# A helical minibinder against FlhC

This site poses a problem of mixed chemistry: a binder has to cover aromatic and aliphatic side chains while satisfying the polar groups and exposed backbone among them. The target is the flagellar transcriptional regulator FlhC from Enterobacter cloacae subsp. cloacae, and the binder has 65 residues. All structures and outcomes here are computed from modelled interfaces, not measured.

Target sequence: MCGEKSLLQEIDEVNIAMGLISLGARMQVLESETSLSRRRLLRLYKELRGCPPPKGMLPFSEDWFMSWEQNIHSSMFYNIYLYLKKTEQGRSIEMLMKTYRLYLEQCSTCSDEKPVLGLTRAWTLLRFIDCGIISRKACSVCGGGFIVTTEFIKNPFTCSLCSPPSRALKKSQVSNTGLLGTFAAPEIMTA

Starting binder: MEEGKRLLKKMRKRKNLTMDDLRELYRVATKVLDDEIAEEDDSQSEETDEVIKQLVSLFFLYILQ

Co-folded model of the target and the binder:
Amino acid sequence: MCGEKSLLQEIDEVNIAMGLISLGARMQVLESETSLSRRRLLRLYKELRGCPPPKGMLPFSEDWFMSWEQNIHSSMFYNIYLYLKKTEQGRSIEMLMKTYRLYLEQCSTCSDEKPVLGLTRAWTLLRFIDCGIISRKACSVCGGGFIVTTEFIKNPFTCSLCSPPSRALKKSQVSNTGLLGTFAAPEIMTA
Amino acid sequence: MEEGKRLLKKMRKRKNLTMDDLRELYRVATKVLDDEIAEEDDSQSEETDEVIKQLVSLFFLYILQ
Repeated sequence: MCGEKSLLQEIDEVNIAMGLISLGARMQVLESETSLSRRRLLRLYKELRGCPPPKGMLPFSEDWFMSWEQNIHSSMFYNIYLYLKKTEQGRSIEMLMKTYRLYLEQCSTCSDEKPVLGLTRAWTLLRFIDCGIISRKACSVCGGGFIVTTEFIKNPFTCSLCSPPSRALKKSQVSNTGLLGTFAAPEIMTA
Repeated sequence: MEEGKRLLKKMRKRKNLTMDDLRELYRVATKVLDDEIAEEDDSQSEETDEVIKQLVSLFFLYILQ
């Protein structure tokens, strides 16, 4: 039937949009990843979240992904994404959502604070990788896989974990167990 | 995969992790995630997924808490 979509295809598009909205996607992502009209997306967003989506665009630069904390989180996210793409079937947007849910699950060990990597940032990362602005490279010191700006890859490459900023080092004290860059969960002793 | 299991066992015995331990944890997690599962069956794939989840969860638990 020309010009007519199946009911299942329409339901699939709505389900993708609902998943993205629940994960915090901005309209740019929704309009790029679904064929739903802007009017329908705005209505769906309001029905699910009770408010209109945030206005404006995030300032998107690859530099955001290169700050210490952001680089570590984004690199681990991308490593998991690559793994899921190899081991599971599905469209890229479905893999993004699944990867992001896993990322949130692994990071949600503390308060209700906002995650370091938002969904729209994770989506943007994959687009930067697809167009070649960002690449993945193994660290020459530790061997871990990290994202880097393709044009500015240094040789040898040293990652964020091997060259942390001074502020990150100040969170830990040197001891016989090594440089303490970890923090055991604080014991909260309340009666 | 065996490297991942040994690392998890080692890290359970440690009271505090160093930055070197965190680098090793990240490297091993990367390696397990990157390894090809050319001849493994479904039960090995499920075991691999569990090792990955434990490695990643442990890494995030300690790096920024």

Each candidate is made from the best design so far, called the parent, and compared with it. Mutated residues always belong to the binder.

## Helix 3 and the flanking loops

With phenylalanine in place of Asp35, serine in place of Phe60, glutamine in place of Tyr62 and glycine in place of Leu64, the binder is predicted to bind far less strongly. No reliable pose emerges. In the parent, Phe60 lies against FlhC's His73, Met76, Tyr103, Gln106 and Cys107, while the other three positions only graze the target. Losing that ring is a plausible cause, though glycine may also destabilize the helix.

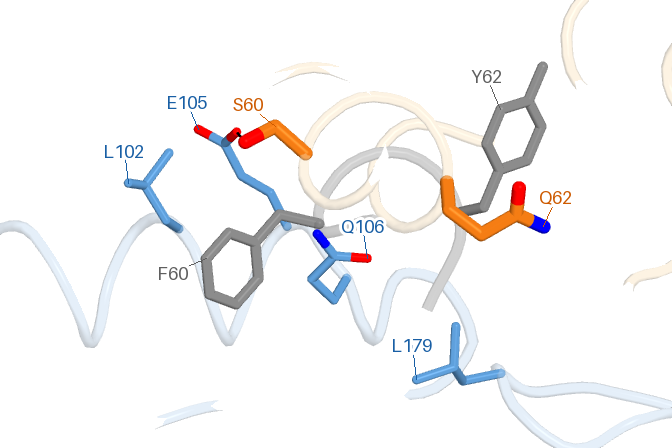
Serine in place of Phe60 and glutamine in place of Tyr62, with the old binder overlaid on the new pose, old side chains gray, new ones orange, and target Leu102, Glu105 and Gln106 blue. Throughout, dashed lines are the polar contacts of just the one model drawn; the description keeps to bonds found in a majority of the models.

The next candidate has alanine in place of Arg14, tyrosine in place of Leu22, serine in place of Leu61 and leucine in place of Gln65. In silico, its affinity declines sharply. Position 61 trades packing on target Thr109 for a hydrogen bond to target Thr177. The binder shifts, and its Thr30 leaves FlhC's Gly144 and Gly145, so the new peripheral contacts may come at the expense of the central fit.

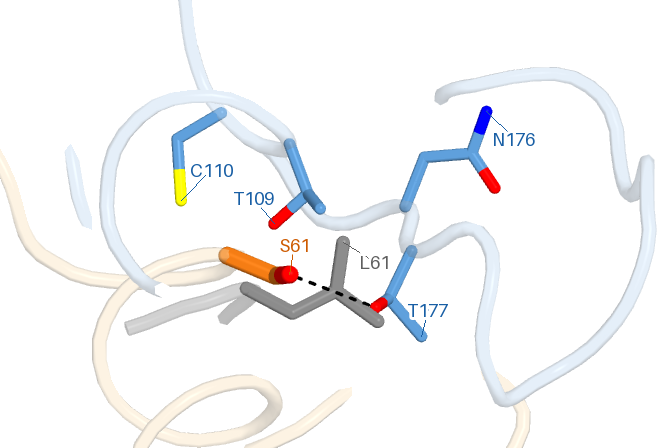
Serine in place of Leu61, with target Thr109 and Thr177.

Predicted binding is much weaker with asparagine in place of Arg14, lysine in place of Leu17, valine in place of Leu33 and aspartate in place of Gln65. This candidate cannot be placed with confidence. Of the original residues, only Leu33 is well engaged, against target Asn79, Ile80 and Tyr83. Valine is shorter and less suited to a helix, which may contribute.

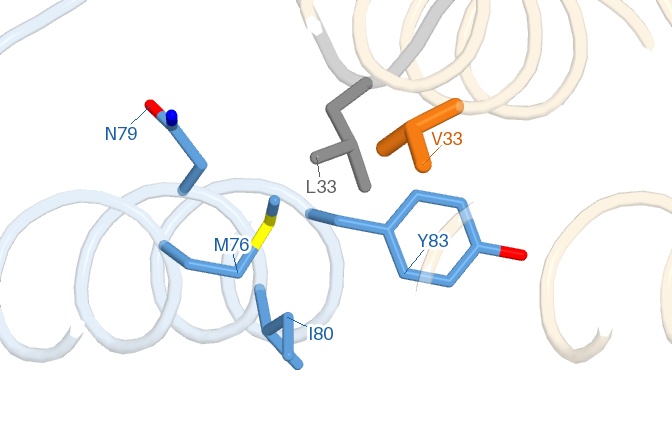
Valine in place of Leu33, with target Asn79, Ile80 and Tyr83.

With proline in place of Leu17, valine in place of Leu22 and valine in place of Ile52, modelled binding is probably impaired. Position 52 loses its hold on target Tyr83, and binder Met19 and Thr30 also lose contacts. No single mutation can be blamed, and the starting design remains the parent.

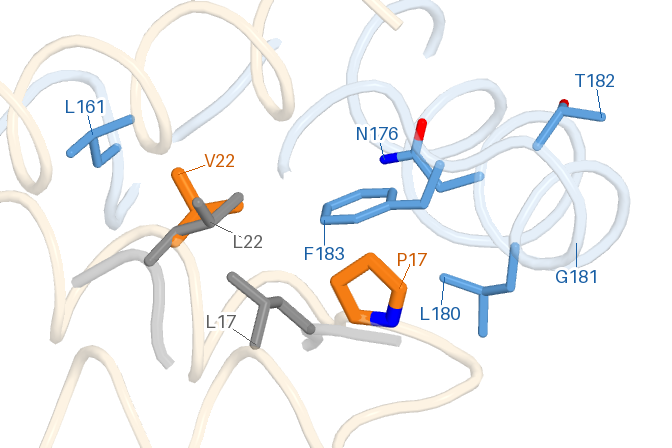
Proline in place of Leu17 and valine in place of Leu22, with target Leu161 and Leu180.

## Around target Tyr83 and Leu161

With methionine in place of Leu33, tyrosine in place of Asp49 and leucine in place of Ile63, predicted recognition of FlhC is far better. Met33 keeps the packing partners of the leucine. Tyr49 replaces a hydrogen bond to target Tyr83 with packing against that ring and target Leu102, while Leu63 reaches FlhC's Ile72 as well as Trp68. Broader nonpolar coverage is a likely explanation, with the credit shared. This candidate becomes the parent.

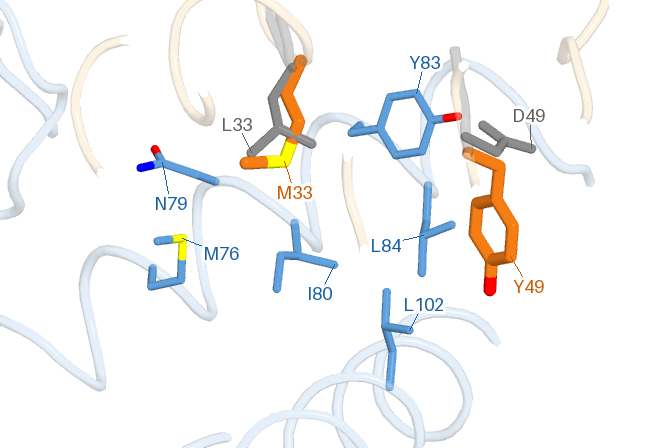
Methionine in place of Leu33 and tyrosine in place of Asp49, with target Ile80, Tyr83 and Leu102.

If this parent takes tyrosine in place of Arg23, glutamate in place of Asp42 and tyrosine in place of Val56, it is expected to bind much less strongly. The resulting pose is too uncertain to interpret. In the parent, Arg23 hydrogen-bonds to the backbone of target Leu161, Asp42 pairs with target Lys86, and Val56 nestles against target Met76, Ile80 and Gln106. The tyrosines may break the backbone bond or crowd the interface.

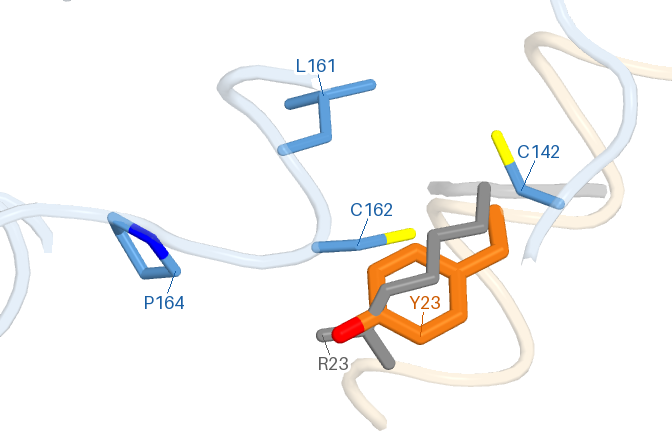
Tyrosine in place of Arg23, with target Cys142, Leu161 and Cys162.

Another candidate carries alanine in place of Glu36, serine in place of Glu39, valine in place of Ile52 and histidine in place of Leu64. In silico, its affinity improves slightly. Whereas Leu64 rests on target Cys110, His64 packs against target His73 and hydrogen-bonds to it. Ala36 and Val52 still meet target Tyr83, and a shift in pose brings binder Thr48 there too. These gains may just outweigh the bonds to target Lys86 lost at positions 39 and 42. All four mutations carry forward.

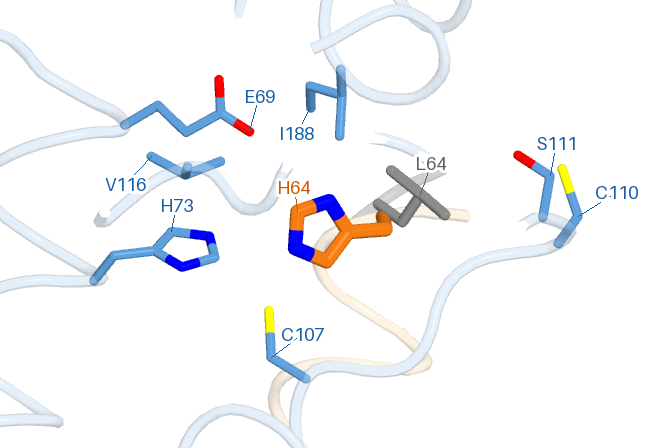
Histidine in place of Leu64, with target His73 and Cys110.

## Helix 2 and the binder's C-terminus

Computed binding is weaker with serine in place of Leu17, glutamine in place of Met19 and tryptophan in place of Gln65. The more polar Gln19 only brushes target Leu161, where methionine packs, and Trp65 gives up a contact with target Leu180. Position 17 has no lasting partner in either design. Either lost contact could matter, but neither is tested alone.

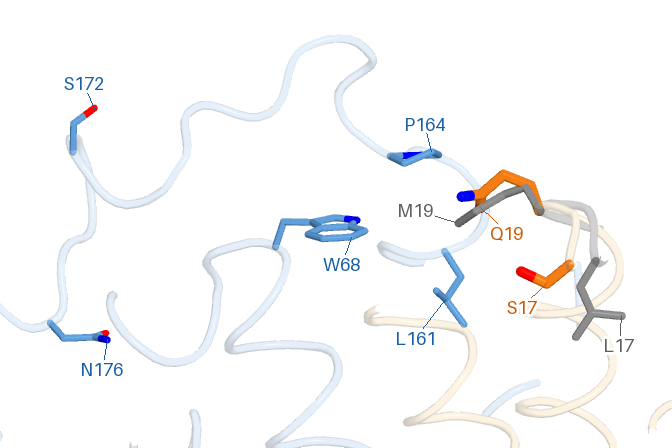
Glutamine in place of Met19 and serine in place of Leu17, with target Leu161 and Pro164.

Binding-wise, the candidate with phenylalanine in place of Arg23, valine in place of Leu63 and glutamine in place of His64 is predicted to be severely impaired. Phe23 still lies against target Leu161 and Cys162, but its ring cannot donate arginine's hydrogen bond. The shorter Val63 hardly reaches target Trp68 and Ile72, and position 64 swaps target His73 for Cys107. Both helices thus appear to lose useful interactions.

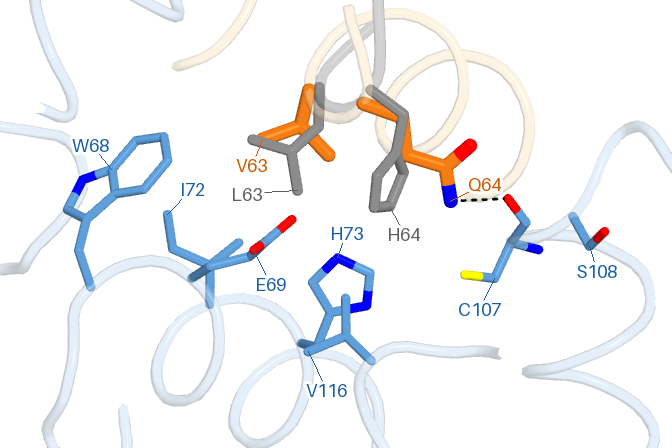
Glutamine in place of His64 and valine in place of Leu63, with target Trp68, Ile72, His73 and Cys107.

With arginine in place of Thr30, aspartate in place of His64 and leucine in place of Gln65, modelled recognition is far poorer. Threonine fits against target Gly144 and hydrogen-bonds to the backbone of target Gly145. Arginine also finds a backbone partner, but brings its positive charge close to target Arg136. Asp64 meanwhile loses target His73. The repulsion and the lost pairing could both contribute.

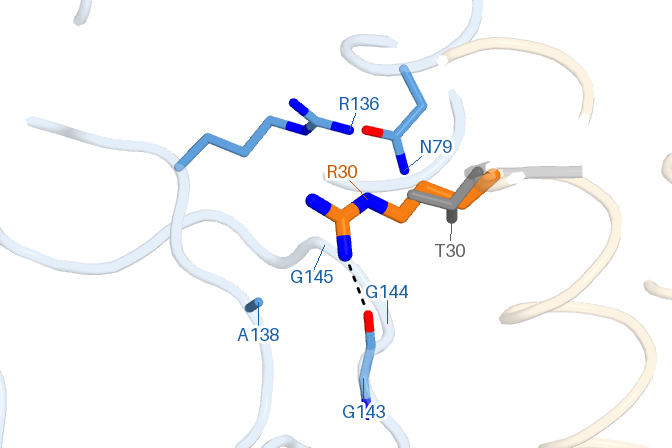
Arginine in place of Thr30, with target Arg136, Gly143, Gly144 and Gly145.

## The face around target Met76 and its edges

Given tyrosine in place of Ile37, tyrosine in place of Ser57 and methionine in place of Phe60, the binder is expected to bind about as strongly. Met60 keeps all of phenylalanine's partners, suggesting that a large nonpolar side chain can serve here without a ring. Tyr57 reaches additional target surface, while Tyr37 loses packing against target Leu82 and Tyr83, so opposing effects may cancel. The parent is kept.

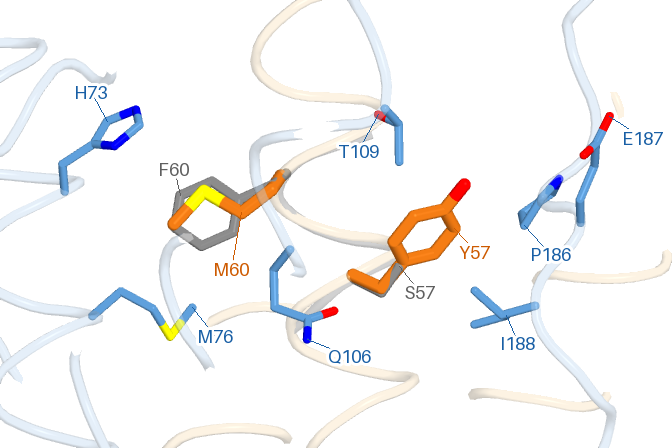
Methionine in place of Phe60 and tyrosine in place of Ser57, with target His73, Met76, Gln106 and Thr109.

The following candidate has alanine in place of Ser45, isoleucine in place of Val56, and phenylalanine in place of both Tyr62 and Leu63. Its computed affinity is on par with the parent's. Ile56 keeps valine's partners, and Phe63 still covers target Trp68 and Ile72, so both sites seem to accept modestly larger nonpolar groups. Phe62 picks up target Val174 and Leu180, but with no net gain the mutations are not retained.

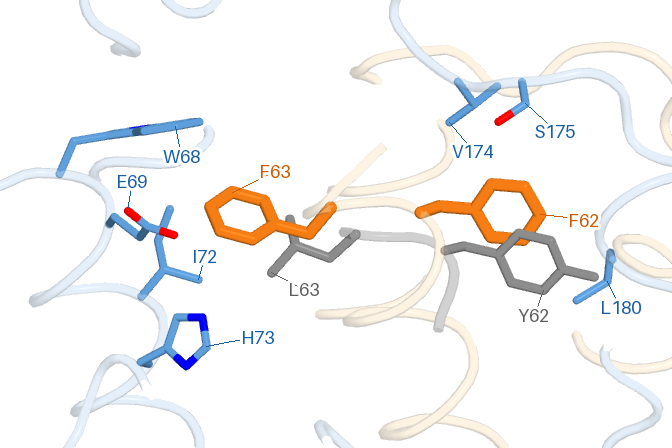
Phenylalanine in place of Leu63 and Tyr62, with target Trp68, Ile72, Val174 and Leu180.

Predicted binding is slightly stronger with proline in place of Leu17, valine in place of Leu22 and phenylalanine in place of Tyr62. The contacts do not explain this: none of these positions does more than skim FlhC, and binder Met19 even loses its packing against target Leu161. Pro17 and Val22 also appear in an earlier, probably weaker candidate, so their effect may depend on the accompanying sequence. This candidate becomes the parent.

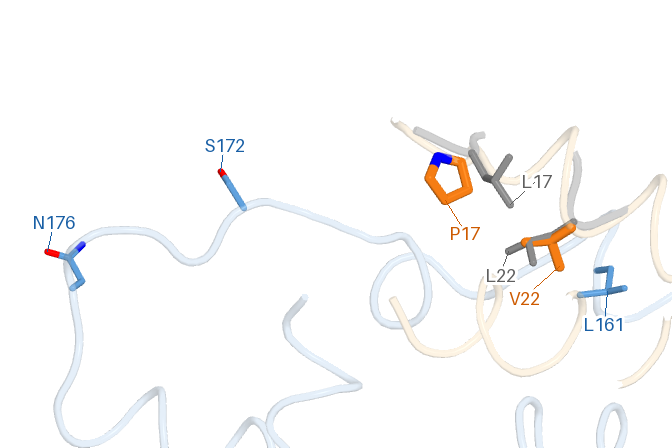
Valine in place of Leu22 and proline in place of Leu17, with target Leu161, Ser172 and Asn176.

With tyrosine in place of Val22, tryptophan in place of Ile37, isoleucine in place of Lys53 and leucine in place of Phe59, modelled binding is greatly impaired. Phe59 bridges target Ile72, Met76 and Leu161, whereas leucine makes only a glancing contact with that methionine. Binder Tyr26 also slips off target Gly144 and Gly145. Trp37 and Ile53 stay engaged, which makes position 59 a reasonable suspect, although the added bulk at 22 or 37 could also disturb the fit.

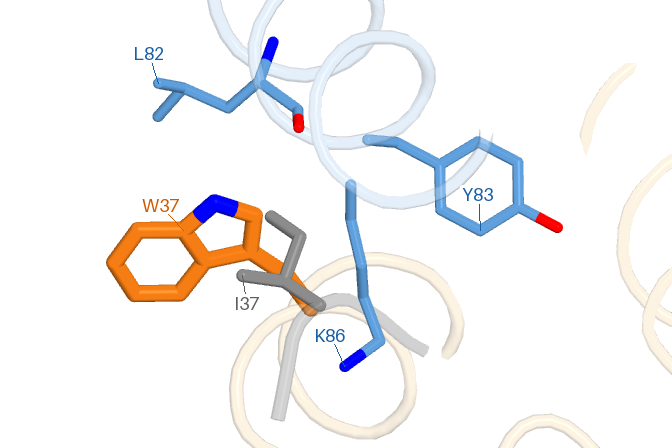
Tryptophan in place of Ile37, with target Leu82, Tyr83 and Lys86.

## The whole interface

The best design is the parent that introduces Pro17, Val22 and Phe62. It also inherits Met33, Ala36, Ser39, Tyr49, Val52, Leu63 and His64. Its interface is modelled with confidence, and its predicted binding is far better than that of the start.

Best design: MEEGKRLLKKMRKRKNPTMDDVRELYRVATKVMDDAIASEDDSQSEETYEVVKQLVSLFFLFLHQ

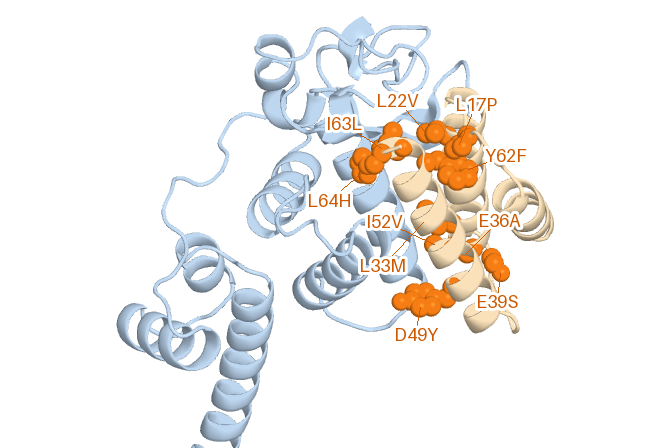
The final complex, with FlhC pale blue, the binder pale orange and side chains that differ from the start as orange spheres.

On binder helix 2, the predictions favor side chains that satisfy FlhC's polar groups. Arg23 bonds to the backbone of target Leu161, Tyr26 combines packing with hydrogen bonds to target Met76, Asn79 and Gly145, compact Thr30 fits against target Gly144, and Asp34 forms a salt bridge with target Arg136. Tyr26 and Asp34 are never mutated, so their roles rest on contacts alone.

Elsewhere, the predictions favor nonpolar coverage. Binder Met33, Ile37, Tyr49 and Val52 surround target Tyr83, while binder Val56, Phe59 and Phe60 cover target Met76. Binder Leu63 meets target Trp68 and Ile72, and the neighboring His64 offers target His73 a hydrogen bond. Isoleucine at 56, methionine at 60 and phenylalanine at 63 appear tolerated.

The predictions disfavor candidates with smaller side chains at binder positions 33, 59, 60 or 63, an aromatic ring at 23 or 56, or a positive charge at 30. Every candidate combines several mutations, so each of these preferences remains an inference.